Scientist: Which surface of the target, a CesD/SycD/LcrH family type III secretion chaperone from Enterobacterales, does this 63-residue minibinder cover?

The target sequence is: MIAPDDIGQLRAFFASGGALYMLNDTSREEMDTLWRYACQLLQQDDAAGARNLLQLLVYNDGWNSDFLLTLGVACQRMKAHEEALFYLAQAARILVVDPRPSWLMAQSAMAMARWDSVSELLTSTLTLAAEQPAYRELVATARKQLLRCQRQLSEGENG

The starting binder is: MNELIERVLELIRKIGDSELAKLLLKVIEQFEEFYEVYEEIFREIFREFFGDDDDFFEFFFFF

Colleague: A broad, mostly helical face, with hydrophobic patches around target Phe14, Leu34, Tyr59 and Phe86 and polar residues between them. All structures and binding outcomes here are computational predictions, with nothing measured.

Scientist: What does L11W/F31L/F50Y do to the starting binder?

Colleague: The modelled interface deteriorates sharply. Binder Phe50 nestles among target Val58, Leu68, Phe86, Tyr87 and Gln90; tyrosine keeps only Gln90 and hydrogen-bonds to the Gly62 backbone. Binder Leu31 gives up target Leu20 and Leu56, while Trp11 trades Gly49 for Tyr37. Lost hydrophobic burial probably outweighs the new bond.

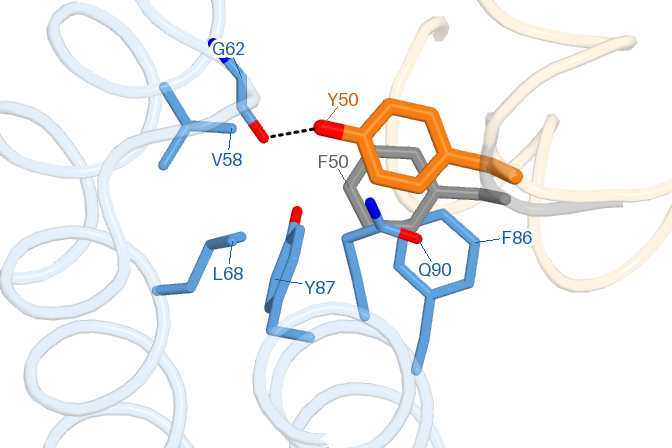
F50Y near target Val58, Leu68, Phe86 and Tyr87, with the old side chain gray, the new one orange and target residues blue. These views use one predicted model apiece and draw its polar contacts as dashes; the text goes by what most predictions agree on, which may be fewer bonds.

Scientist: And V8H/F31Y?

Colleague: The modelled interaction gets much weaker. Binder Tyr31 retains phenylalanine's partners, and His8 adds a hydrogen bond to the target Asn52 backbone. However, binder Met1 and Leu4 lose contacts, so histidine may crowd the first helix. Burying tyrosine's hydroxyl could also be costly.

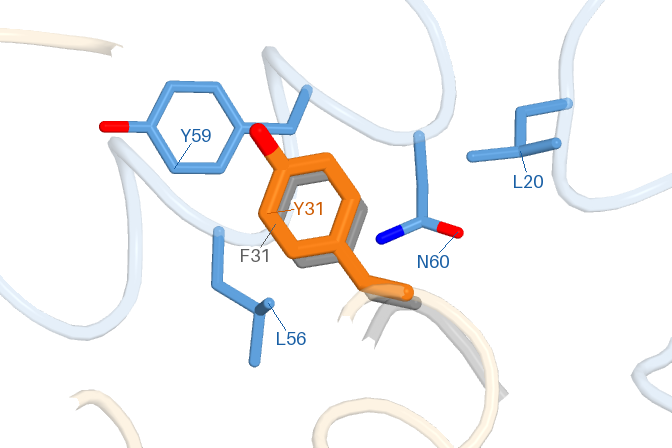
F31Y beside target Leu20, Leu56 and Tyr59.

Scientist: How about F49I/F59I?

Colleague: The modelled interface improves, making this mutant the current lead. Binder Ile49 meets target Gly62, Trp63 and Gln90 as phenylalanine does, and adds a backbone hydrogen bond to Gln90. The smaller side chain may let the backbone settle closer. Binder position 59 has no lasting contact either way, but its contribution cannot be separated.

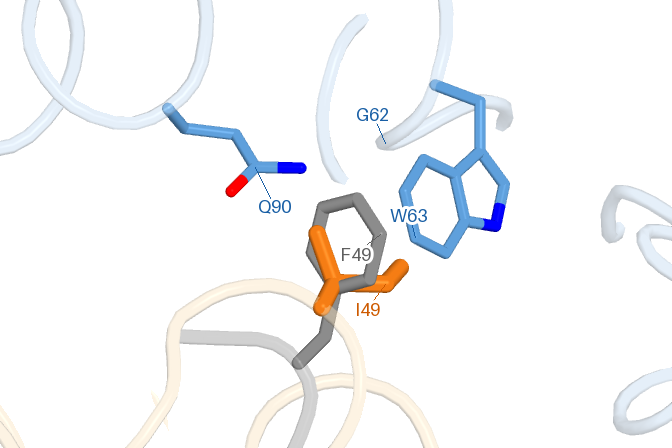
F49I beside target Gly62, Trp63 and Gln90.

Scientist: What happens when that lead takes L11F/L20M/F50R?

Colleague: The modelled interaction gets far weaker, and the binder shifts. Its Phe11 exchanges target Gly49 for Tyr37, and Met20 stays against Tyr37. Arg50 loses the whole pocket that phenylalanine fills, plausibly because a charge suits those greasy walls poorly.

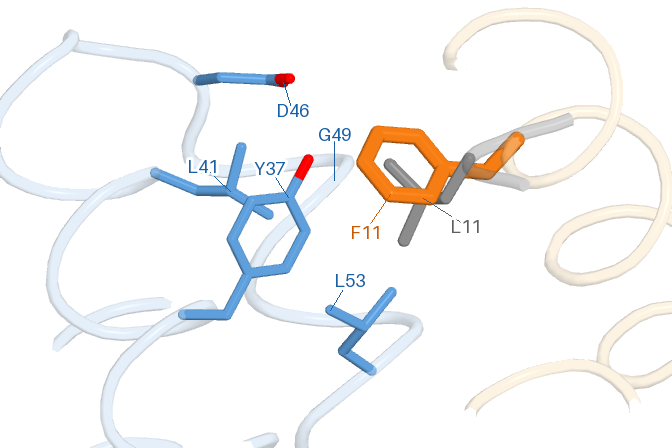
L11F among target Tyr37, Leu41, Gly49 and Leu53.

Scientist: What about L23N/K26R/F34Y?

Colleague: There is a large deterioration in the modelled interface. Binder Tyr34 leaves target Leu10 and Phe14 for Ile2, keeping Leu20. Asn23 loses target Thr33 but hydrogen-bonds to the Glu30 backbone. Arg26 preserves the Glu30 salt bridge, though not the bond to Asp25. Added polarity at hydrophobic contacts may be the cost.

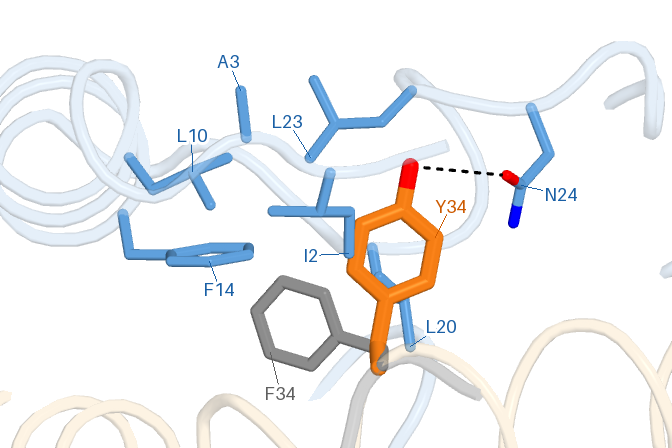
F34Y near target Ile2, Leu10, Phe14 and Leu20.

Scientist: And I15P/F34L/I49K?

Colleague: The modelled interaction becomes much weaker, with the binder repositioned. Its Leu34 also loses target Leu10 and Phe14, suggesting that hydrophobicity alone is insufficient there. Pro15 only grazes target Tyr37, and Lys49 gives up Gly62 and Gln90 while bonding to the Ala15 backbone.

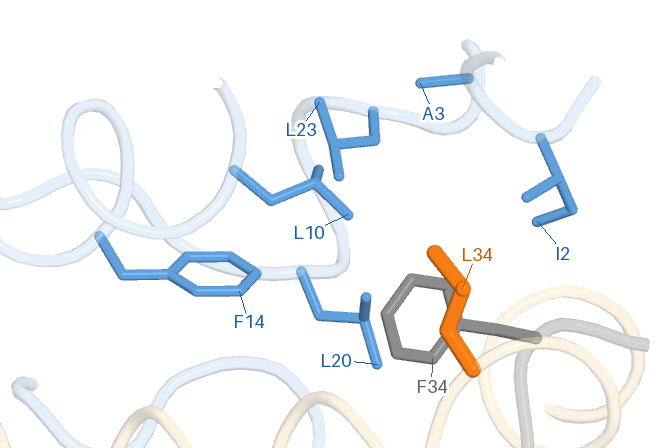
F34L near target Ile2, Leu10, Phe14 and Leu20.

Scientist: Where does F31K/F50V leave things?

Colleague: The modelled interface deteriorates greatly. The binder moves, and neither new residue holds a contact. Lysine is probably too polar for the patch at target Leu56 and Tyr59, and valine too short for the Phe86 pocket.

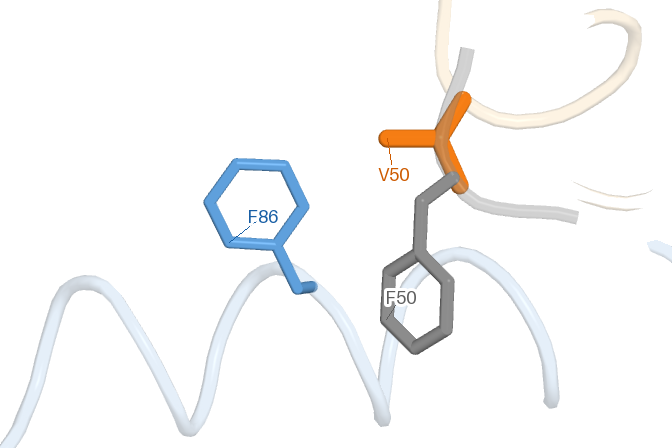
F50V near target Phe86, with the old binder laid onto the new pose.

Scientist: What comes of L4S/R7S/I45V?

Colleague: A far weaker modelled interaction, in a shifted position. Binder Ser4 and Ser7 hydrogen-bond to target Gln55 and Asn52, the like-charge pairing with Arg51 disappears, and Val45 gains neighbours beyond Phe14. But position 4 loses target Tyr59, and small serines presumably bury too little surface.

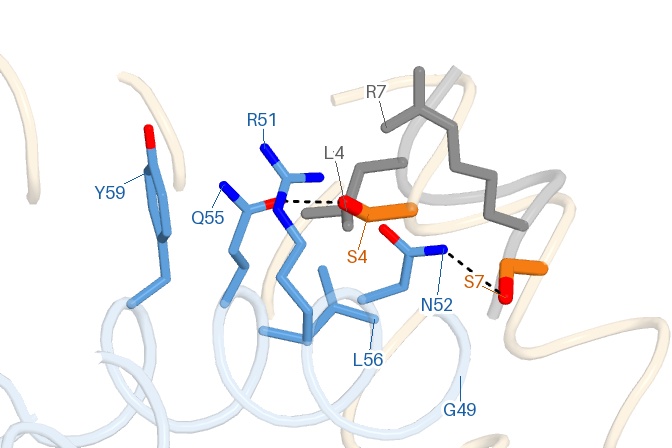
L4S/R7S beside target Arg51, Asn52, Gln55 and Tyr59.

Scientist: And I49R/D53G?

Colleague: The modelled interface is essentially unchanged, so the current lead stays. Binder Arg49 loses target Gln90 but keeps Trp63 and hydrogen-bonds to the Gly62 backbone, perhaps an even trade. Binder position 53 stays clear of the target.

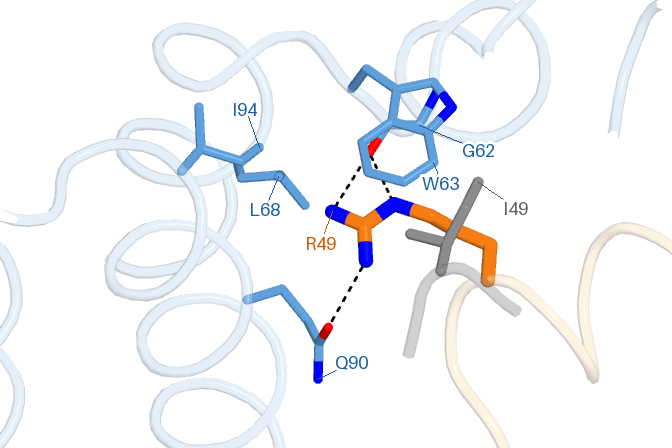
I49R near target Gly62, Trp63 and Gln90.

Scientist: How does L11V/V27Y/I45L fare?

Colleague: The modelled interaction gets substantially weaker. Binder Val11 no longer reaches target Leu41 or Leu53, while Leu45 keeps Phe14. Tyr27 gains hydrogen bonds to target Ser27 and Glu30 but abandons Leu56. Again, polar gains seem not to repay hydrophobic losses.

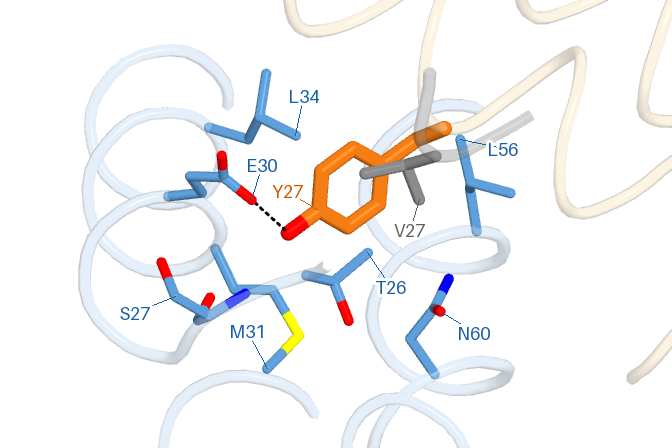
V27Y among target Ser27, Glu30, Leu34 and Leu56.

Scientist: What about F34W/I49N?

Colleague: The modelled interface deteriorates, and the binder shifts. Its Trp34 loses target Phe14 while reaching Leu23 and hydrogen-bonding to Asn24. Asn49 makes no stable contact, perhaps lacking both isoleucine's nonpolar surface and arginine's reach.

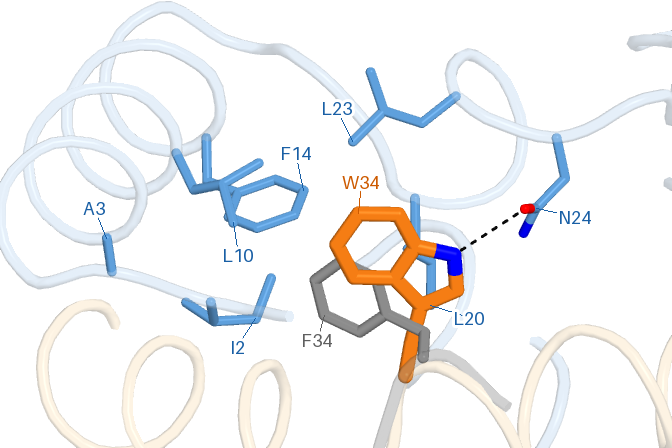
F34W near target Leu10, Phe14, Leu23 and Asn24.

Scientist: And L4F/V37K/F56S?

Colleague: The modelled interaction gets stronger, and this becomes the current lead. Binder Phe4 keeps target Asn52, Gln55 and Tyr59 and adds Leu56, plausibly covering that patch more fully. Lys37 reaches target Ile2, and Ser56 rests against Phe86, which the old ring only brushes. No single mutation can take the credit.

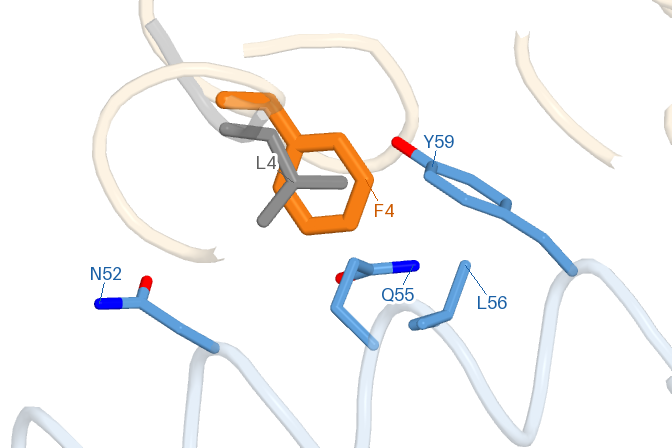
L4F against target Asn52, Gln55, Leu56 and Tyr59.

Scientist: From there, what does F4H/L24T/I28L do?

Colleague: The modelled interface holds about level, so the lead stands. Binder His4 loses target Asn52 but keeps its other partners, suggesting another flat ring can serve. Thr24 largely withdraws from target Leu34 and Leu53, and Leu28 retains Leu56.

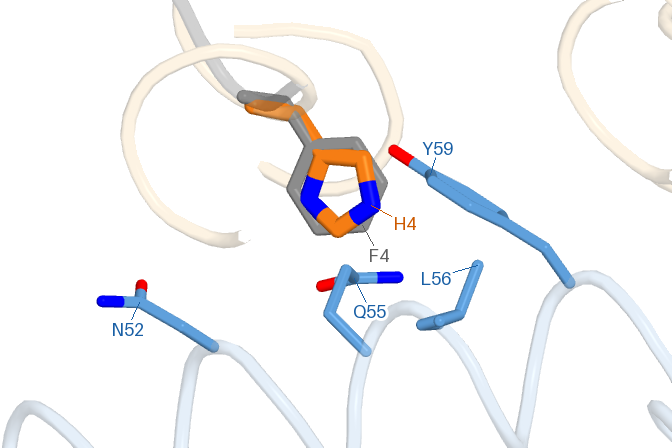
F4H beside target Asn52, Gln55, Leu56 and Tyr59.

Scientist: And F4H/V27L/F31V?

Colleague: The modelled interaction is much weaker. Binder Val31 keeps target Tyr59 but loses Leu56, and His4 now only skims the surface. Leu27 adds target Thr26 and Met31. Since the previous mutant tolerates histidine, suspicion falls on the other mutations or their combination.

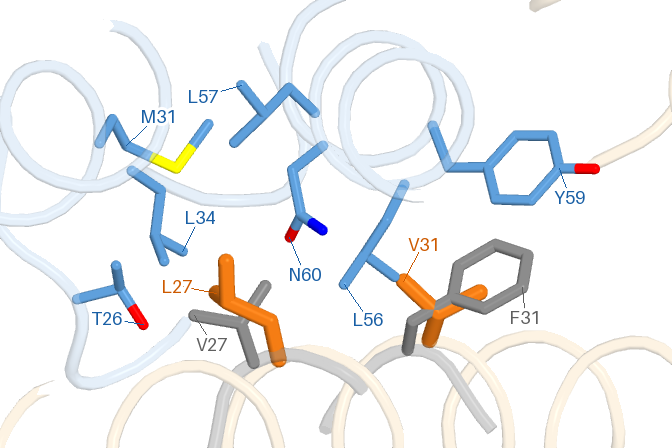
V27L/F31V near target Met31, Leu34, Leu56 and Tyr59.

Scientist: What about V27L/I28L?

Colleague: The modelled interface barely changes, and the lead is kept. Both leucines touch target Leu56, with binder Leu27 trading Leu34 for Thr26, Met31 and Asn60. That tolerance points to F31V as the previous mutant's likely liability, though it is never tested alone.

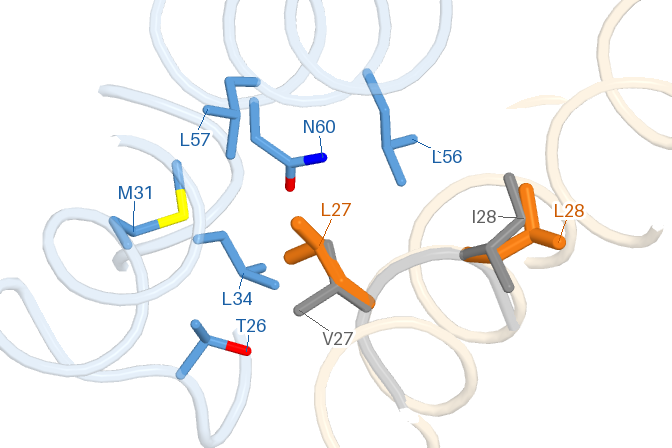
V27L/I28L near target Thr26, Met31, Leu56 and Asn60.

Scientist: And Q30T/E44P?

Colleague: The modelled interaction gets weaker, and the binder moves. Its shorter Thr30 keeps target Asn24 but loses the hydrogen bond to Thr26. Pro44 removes the salt bridge to target Arg11 and may distort the third helix.

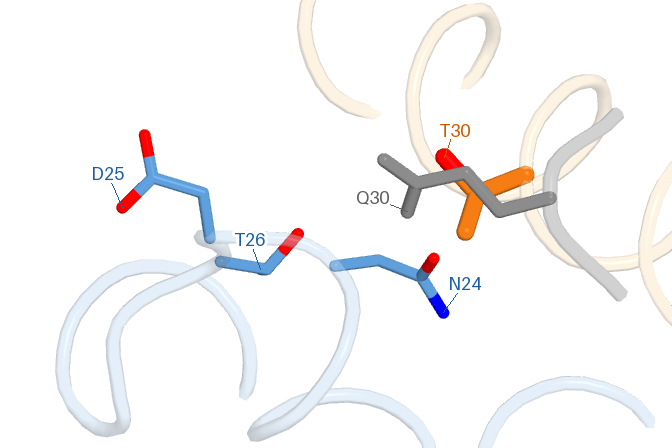
Q30T beside target Asn24, Asp25 and Thr26.

Scientist: So which design is best overall?

Colleague: The one combining F49I/F59I with L4F/V37K/F56S, whose interface is confidently predicted and improves on the start.

Its sequence is: MNEFIERVLELIRKIGDSELAKLLLKVIEQFEEFYEKYEEIFREIFREIFGDDDDSFEIFFFF

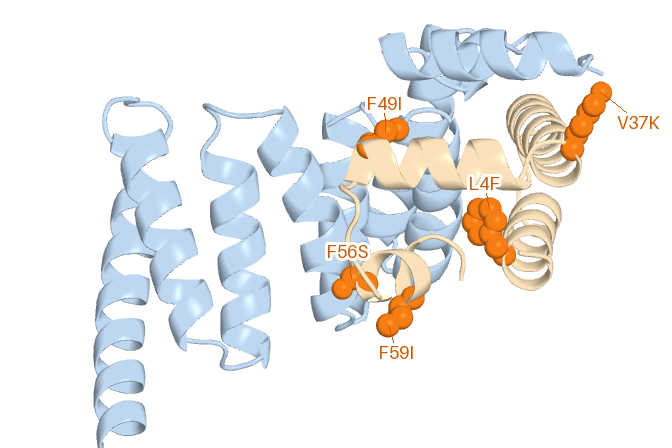
The final complex, with the target pale blue, the binder pale orange and side chains differing from the start as orange spheres.

Scientist: What does this target want from a binder?

Colleague: The predictions favor phenylalanine at binder positions 31, 34 and 50, against target Leu56/Tyr59, Leu10/Phe14/Leu20 and the Phe86 pocket respectively. Every mutant replacing one does worse, though always alongside other mutations. They also favor leucine at binder position 11 near target Leu41, a ring at 4 over Tyr59, and valine or leucine at 27. Position 49 accepts isoleucine or arginine beside target Trp63. Binder Gln30 and Glu44 seem worth keeping for their polar links to target Thr26 and Arg11. Avoid shrinking or charging the hydrophobic anchors, trading their burial for hydrogen bonds, or putting proline into an interface helix.